# Shaping a nanobody against a Porphyromonas lipocalin family protein

The target, a lipocalin family protein from Porphyromonas, or possibly one domain of it: MVGQWIQTWSTNDYEIGKDEWKPTPEKAKYSYIFRADGNWKVTVEVEGIGSSRSSGTYQFDGKKLTIVNGGTVGIKGTFEVEPLWDNDNELLEIKLKGIDSKIGYIFLKL

The starting nanobody binder, numbered sequentially along its chain: DVQLVESGGGLVQPGGSLRLSCAASGFTSSILYHSWFRQAPGKEREFIGAIAVKNGNLYYAVSEKGRFTISRDNSKNTLYLQMNSLRPEDTAVYYCAAFLLIKDGGIIEWNYYWGQGTLVTVSS

Co-folded model of the target and the binder:
Amino acid sequence: MVGQWIQTWSTNDYEIGKDEWKPTPEKAKYSYIFRADGNWKVTVEVEGIGSSRSSGTYQFDGKKLTIVNGGTVGIKGTFEVEPLWDNDNELLEIKLKGIDSKIGYIFLKL
Amino acid sequence: DVQLVESGGGLVQPGGSLRLSCAASGFTSSILYHSWFRQAPGKEREFIGAIAVKNGNLYYAVSEKGRFTISRDNSKNTLYLQMNSLRPEDTAVYYCAAFLLIKDGGIIEWNYYWGQGTLVTVSS
């Protein structure tokens, strides 16, 4: 998880077994930093409005990502992490699947 | 100068098929996602699907699963949308989009670039 990531797709699934991916809005850029010390932050830049930030702590065991969010923007809760593109020296793409929710995200490593 | 040019739209009867093309040119950075969207009259722009150009991974909106197929010819930098079993509710302007990372002097930026769209009308 350590590194910089952007959010590229998200989903809200109100029905069991449905997945509808939507791109992150063009005018709202989500940028995450996960540090080796277990801290993370997000910056959300909205064109024509400004920016917001949240930070907190995380734990990652290679399969589960647990996010404590101290602010009002960004991800929170526990996710199952599915690698979509995994290469040691290339761009990494992952799917975050909410364990207690139907909320999902796709992150692209910078 | 970057350009995305959609083509292949037109009038088709319900149950018919249509193949759309999107030629990309003028991009100095690699396209990461090459995508199709559509916008029906009075509705918001709707995601159809995307291909991750480097690895070929496909993303589809669940509502269109099974009827629409995305493919790409990397040698021509051209994205395709094969639409089958067309219905009147598929009538929309179909847009092509490209998502890029731009690295400039240690600064990483990302943007979507949009085509002008091609009209598909499904009418009996």

All structures and outcomes here are computed predictions, and none has been checked by experiment.

## Around the target's W9 and E93

Binder Y33 touches target T8 and W9, binder Y59 touches target L84 and I106, and both hydrogen-bond to target E93. Binder N55 rests against target W85. How does Y33F+N55D+Y59D alter the interaction?

The predicted interaction is greatly diminished, so the start remains the running best. The variant has no reliable pose, but removing both hydroxyls and adding negative charge near the target's acidic E93 is a plausible cause.

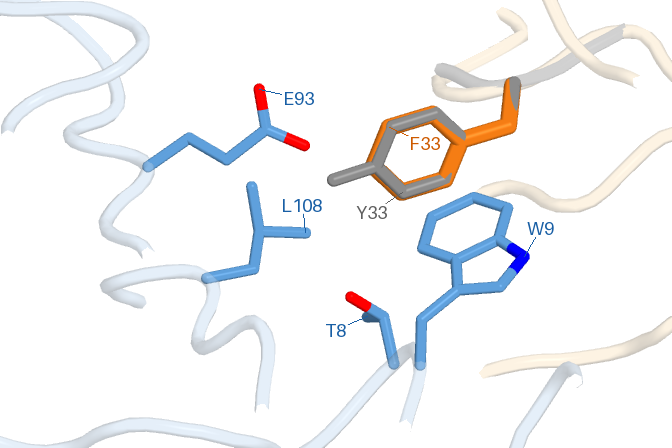
Y33F, laid onto the earlier design's pose near target T8, W9 and E93, with the old side chain gray, the new one orange and target residues blue. Only one of the repeated predictions is pictured each time, with dashes for its possible hydrogen bonds; a bond that most other predictions lack is treated as absent in the text.

Binder A50 touches target W9, as does binder Y33, while binder N55 meets target W85. How does Y33V+A50V+N55D rate as a modification?

Very harmful to predicted binding, most likely. No dependable structure emerges. Valine lacks tyrosine's reach and is bulkier than alanine, but the replacements cannot be judged separately.

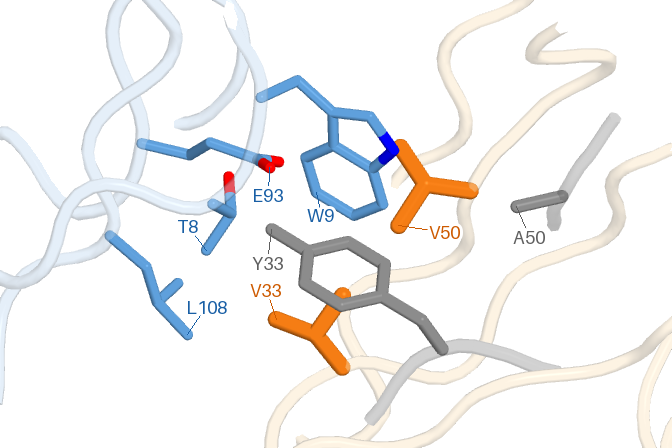
Y33V and A50V near target T8, W9 and E93.

Binder L32 grazes target L108, binder Y59 hydrogen-bonds to target E93, and binder F99 covers target I6 and T8. Is L32I+Y59F+F99G an upgrade?

No, it is predicted to be more of a sidegrade, and it is not kept. Binder F59 loses the hydrogen bond but touches target W9, W21 and I106. Binder G99 makes no steady contact, and binder W110 leaves target K29. Meanwhile binder I32, L101 and W110 gather on target L108, so new hydrophobic contact may offset the losses.

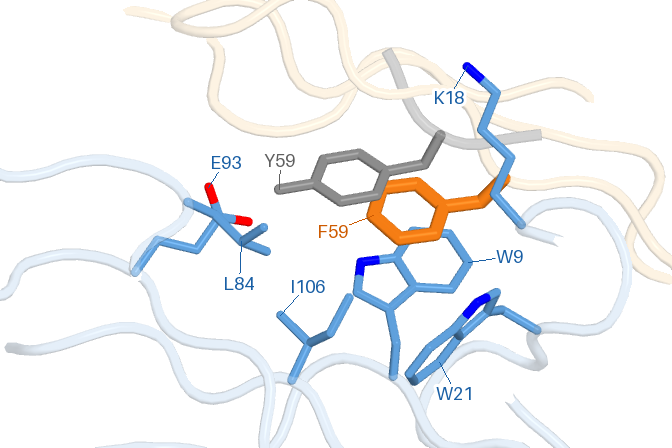
Y59F among target W9, W21, E93 and I106.

## CDR3 and the target's I6, K29 and L110

Binder N57 hydrogen-bonds to the backbone of target L84. Binder W110 lies across target I6, K29 and S31, and binder Y112 touches target P23. Is binding preserved, improved or reduced following N57I+W110I+Y112N?

Predicted binding is reduced. The pose is uncertain, though isoleucine cannot make the side-chain hydrogen bond, and giving up both aromatic side chains probably costs buried surface.

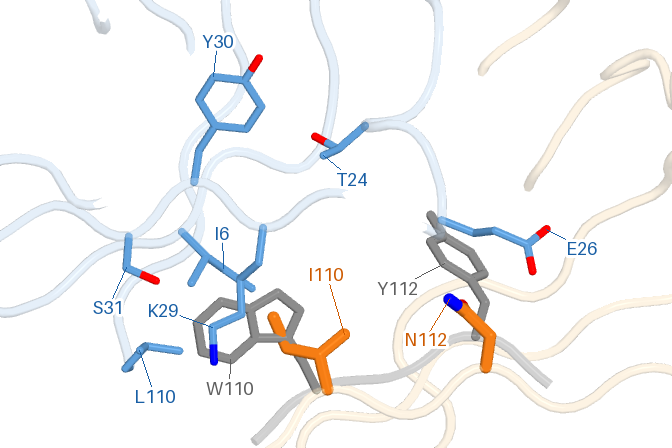
W110I and Y112N near target I6, E26, K29 and S31.

Binder N55, L101 and Y112 contact target W85, L110 and P23, respectively. What is the binding outcome of N55I+L101Y+Y112V?

A large predicted reduction. Without a trustworthy pose, the contacts cannot say whether the lost amide at 55, the added bulk at 101 or the lost ring at 112 matters most.

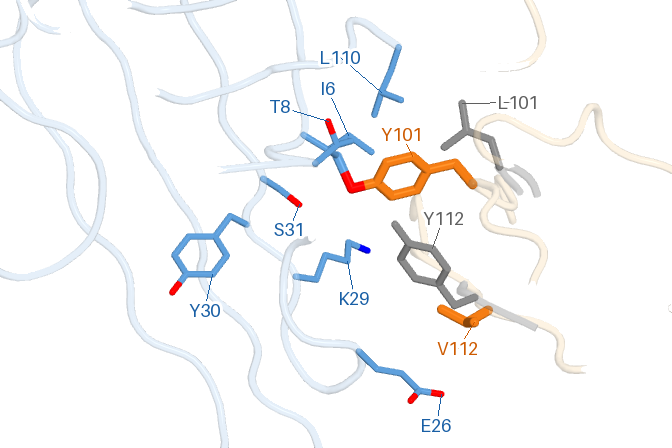
L101Y and Y112V near target I6, E26, K29 and L110.

Binder Y33 hydrogen-bonds to target E93, binder F99 lies on target I6 and T8, and binder L101 meets target L110. How does Y33N+F99Y+L101I alter the interaction?

The modelled interaction is diminished, and the binder cannot be placed with confidence. Asparagine is polar but may be too short to do the tyrosine's job, although the other replacements could contribute.

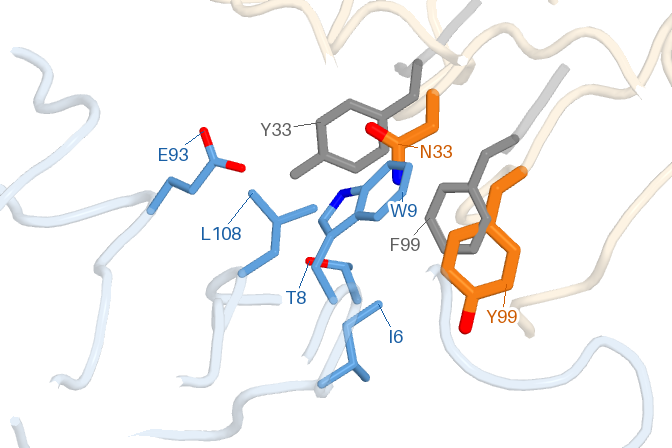
Y33N and F99Y near target I6, T8, W9 and E93.

## CDR2 and the target's W85 to E93

Binder A52, in CDR2, makes no lasting contact with the target. How does A52N rate as a modification?

Beneficial to predicted binding, most likely, and it becomes the running best. Binder N52 hydrogen-bonds to target E93. Nearby, binder K54 trades its contact with target W85 for hydrogen bonds from its backbone to target N87, and binder N55 bonds to the backbone of target W85. A small amide suits a carboxylate partner and seems to settle the surrounding loop.

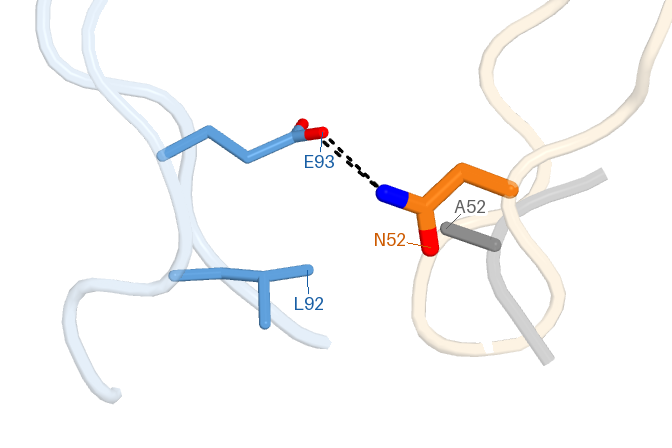
A52N beside target L92 and E93.

Binder L32 now sits against target L108, the backbone of binder K54 bonds to target N87, and binder N111 hydrogen-bonds to target K29. Is L32I+K54N+N111Y an upgrade?

Yes, a predicted upgrade, and all three replacements join the running best. Binder I32 stays on target L108, binder N54 touches target W85 instead of N87, and binder Y111 has no steady partner. Since hydrogen bonds are lost, the contacts do not explain the gain.

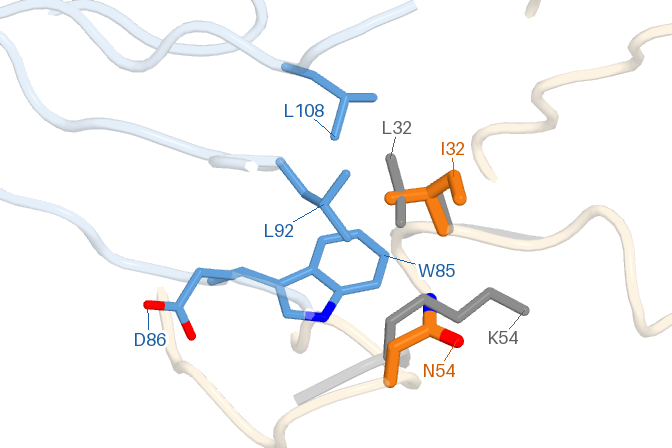
K54N and L32I near target W85, D86, L92 and L108.

## CDR3 at the target's loops

Binder L101 leans on target L110, leucine against leucine. Is binding preserved, improved or reduced following L101Y?

Predicted binding is sharply reduced. Binder Y101 still touches target L110, but binder Y33 loses a hydrogen bond that it makes to target W9 in the running best. The larger ring may shift the binder enough to disturb that contact.

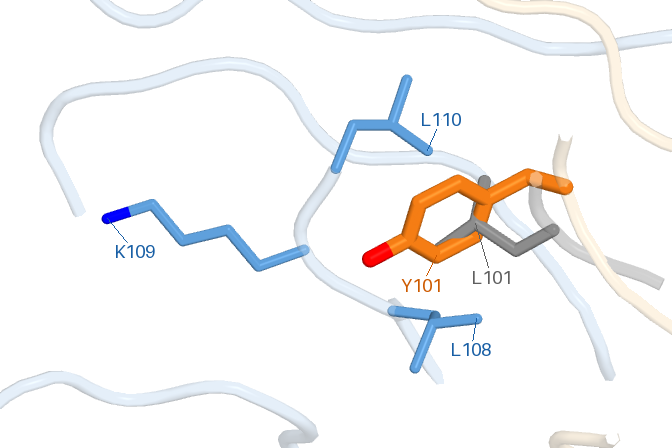
L101Y beside target L108, K109 and L110.

In the running best, binder Y112 lies against target E26. What is the binding outcome of Y112L?

A predicted reduction. Binder L112 touches the same glutamate, so no lost partner accounts for it. A broad aromatic ring may cover this loop better than a branched aliphatic chain.

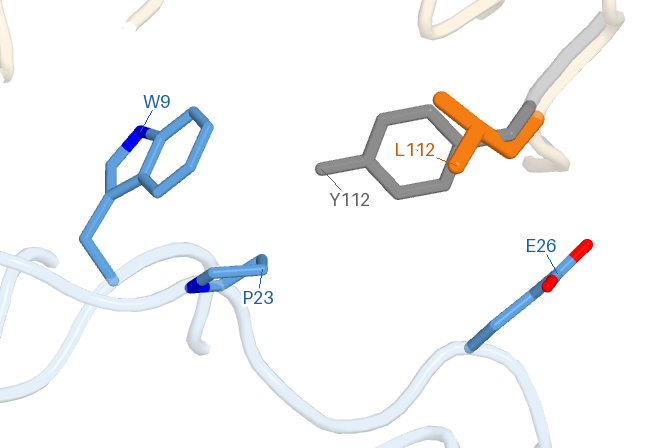
Y112L near target W9, P23 and E26.

## The target's strands and neighbouring loops

Binder Y33 now both touches and hydrogen-bonds to target T8, W9 and E93. How does Y33W alter the interaction?

The computed interaction is diminished. Binder W33 contacts target T8, W9 and L108 without those hydrogen bonds. Binder N52 also loses target E93, and binder F47 and Y59 lose target W21. The indole probably fits poorly where a ring tipped with a hydroxyl sat.

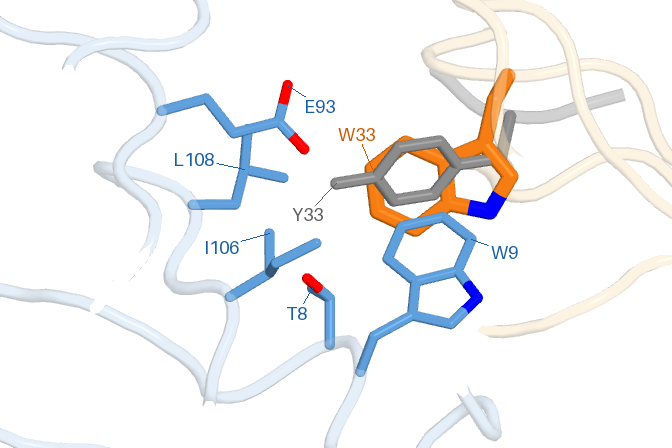
Y33W among target T8, W9, E93 and L108.

Binder Y33 bonds to target T8, W9 and E93, binder F99 covers target I6 and T8, and binder L101 touches target L110. How does Y33H+F99L+L101I rate?

Very harmful to predicted binding, most likely, with no reliable pose to inspect. Each replacement looks conservative, but histidine may fall short of the tyrosine's partners while the other two reshape the hydrophobic surface.

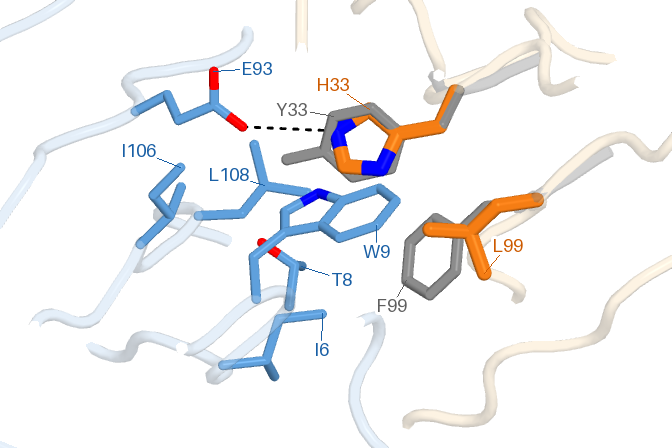
Y33H and F99L near target I6, T8, W9 and E93.

Binder A50 touches target W9, and binder N55 touches target W85. Binder Y59 lies against target W9, W21 and I106 and bonds to target E93. Is A50S+N55G+Y59M an upgrade?

No, a predicted sidegrade, so the running best stands. Binder S50 keeps target W9, binder G55 only brushes target W85, and binder M59 retains target W21 and I106. Hydrogen bonds to target E93, W9 and W21 go, while binder V62 gains target K18 and D19. Keeping position 50 small and position 59 hydrophobic may be enough, helped by those new contacts.

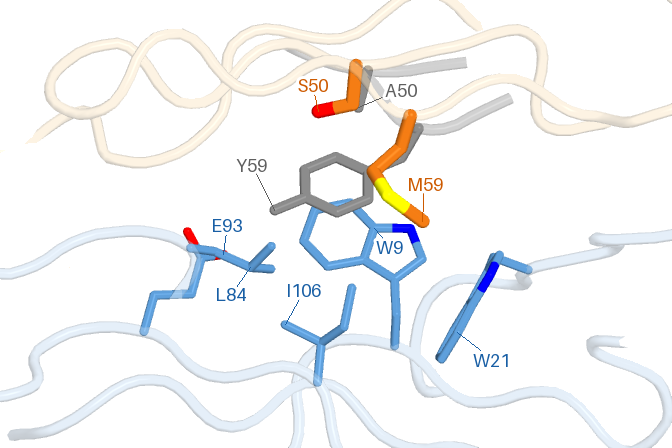
Y59M and A50S near target W9, W21, E93 and I106.

Binder A50, N54 and L101 meet target W9, W85 and L110, respectively. Is binding preserved, improved or reduced following A50L+N54W+L101M?

Predicted binding is greatly reduced, and no convincing pose emerges. Leucine may crowd target W9, where alanine and serine fit, but the other replacements could equally be responsible.

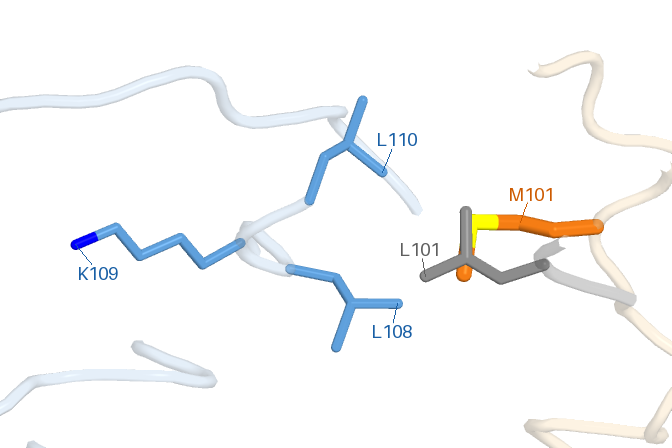
L101M beside target L108, K109 and L110.

Binder N54 touches target W85, binder N57 bonds to the backbone of target L84, and binder Y112 rests on target E26. What is the binding outcome of N54K+N57F+Y112W?

A predicted improvement, carried forward as the running best. The restored binder K54 regains its backbone bonds to target N87 and touches target L92. Binder F57 gives up its hydrogen bond and just grazes target K95, while binder W112 spans target W9 and E26. The anchored loop and the wider ring may both help, though neither is tested alone.

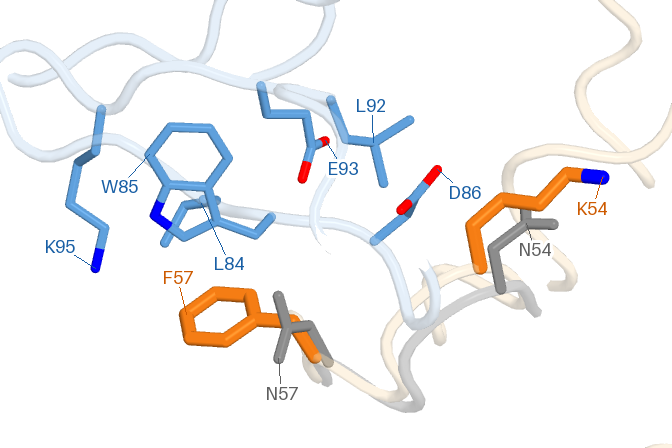
N54K and N57F near target L84, W85, L92 and K95.

## Polar contacts at the target's N87, E93 and K29

Binder Y33 bonds to target T8, W9 and E93, binder K54 engages target N87 and L92, and binder I108 touches target L110. How does Y33L+K54H+I108F alter the interaction?

The predicted interaction is greatly diminished. Binder L33 keeps only target W9, binder H54 merely skims target D86 and L91, and binder F108 stays on target L110. Binder Y60 also loses its backbone bond to target W21. The widespread loss of hydrogen bonds is the likely cost.

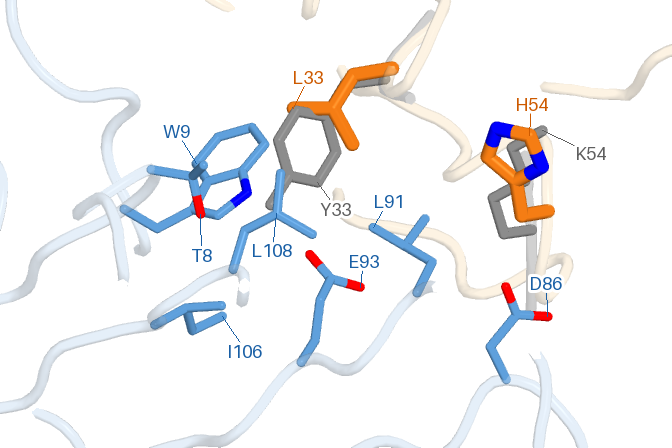
Y33L and K54H near target W9, D86, L91 and E93.

Binder N52 hydrogen-bonds to target E93. How does N52Y rate as a modification?

Very harmful to predicted binding, most likely. Binder Y52 touches target L92, E93 and L108 but makes no hydrogen bond, and binder K54 and N55 lose theirs to target N87 and W85. The ring seems to gain contact for itself by displacing the rest of CDR2.

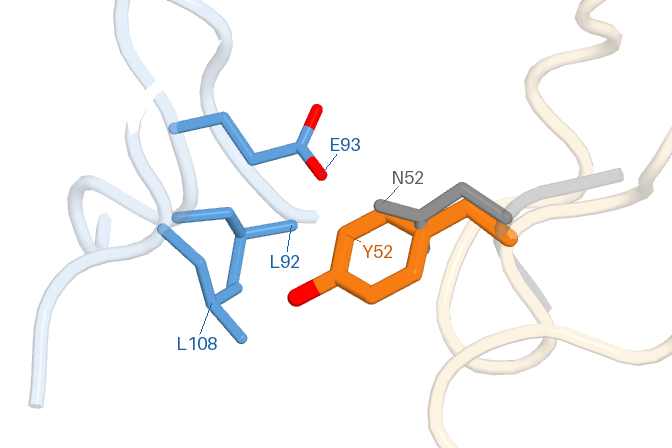
N52Y beside target L92, E93 and L108.

Binder K54 engages target N87 and L92, binder F99 covers target I6 and T8, and binder W110 lies across target I6, K29 and S31. Is K54M+F99W+W110K an upgrade?

No, a steep predicted downgrade. Binder W99 adds target L108, and binder K110 bonds to the backbone of target E26 and A28 but leaves target S31. Binder M54 exchanges its partners for target W85, and binder N55 loses its bond there. The new contacts apparently cannot repay a rearranged CDR2 and the missing indole at 110.

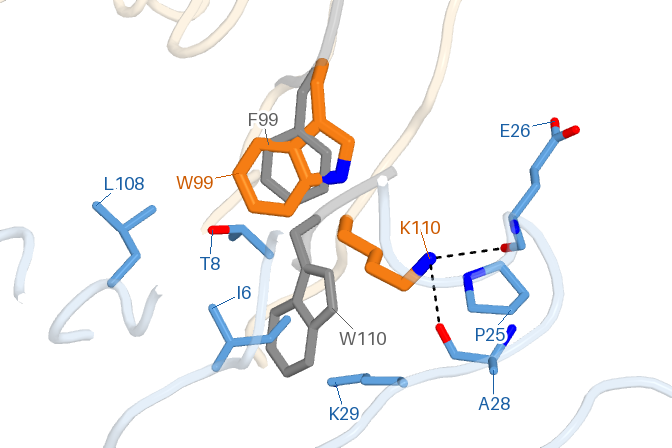
W110K and F99W near target I6, E26, A28, K29 and L108.

Binder Y33 sets its ring against target T8, W9 and E93 and hydrogen-bonds to each. Is binding preserved, improved or reduced following Y33M?

Predicted binding is greatly reduced. Binder M33 still touches target T8 and W9, but the hydrogen bonds vanish, as do those between binder K54 and target N87. Hydrophobic contact alone appears insufficient here.

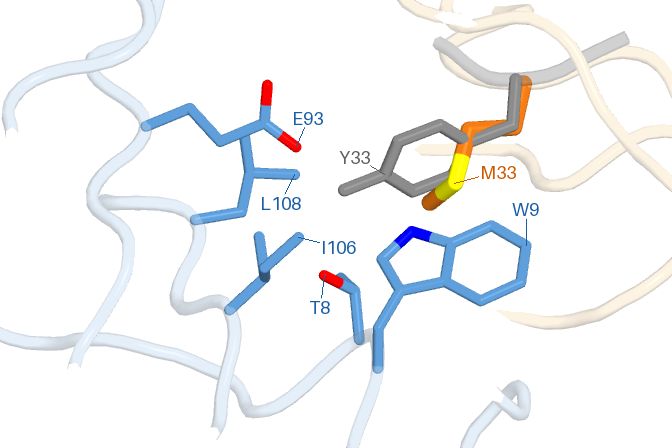
Y33M among target T8, W9 and E93.

## The whole interface

The best design overall is the start plus L32I+A52N+N57F+N111Y+Y112W. Its interface is modelled with confidence, and its predicted binding is far better than that of the start.

Its sequence: DVQLVESGGGLVQPGGSLRLSCAASGFTSSIIYHSWFRQAPGKEREFIGAINVKNGFLYYAVSEKGRFTISRDNSKNTLYLQMNSLRPEDTAVYYCAAFLLIKDGGIIEWYWYWGQGTLVTVSS

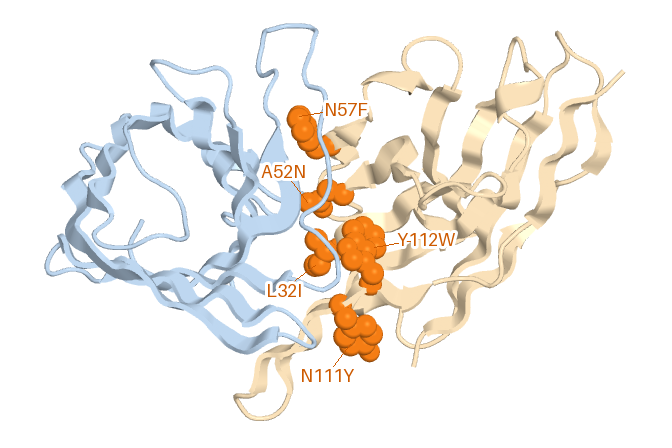
The final complex, with the target pale blue, the binder pale orange and the side chains that differ from the start as orange spheres.

The predictions favor a binder that offers hydrogen bonds to target E93 and surrounds them with well-fitted hydrophobic contact. The clearest preferences are tyrosine at binder position 33, facing target T8, W9 and E93, and asparagine at 52, which also bonds to target E93 and appears to help CDR2 reach target W85 and N87.

In the binder's CDR3, they favor leucine at 101 against target L110 and an aromatic ring at 112 against target E26. Binder W110 over target I6, K29 and S31, and a small residue at binder position 50 against target W9, also look preferable, though that evidence comes only from combined replacements. Binder framework residues F37, F47 and Y60 meet the target's loop around W21 and P23 but are never varied.

Binder position 59 accepts phenylalanine or methionine, and 55 and 99 accept glycine, at least in the combinations tried. The predictions argue against replacing binder Y33, putting tyrosine at 52 or 101, or removing the ring at 112, even when the new side chain still touches the target.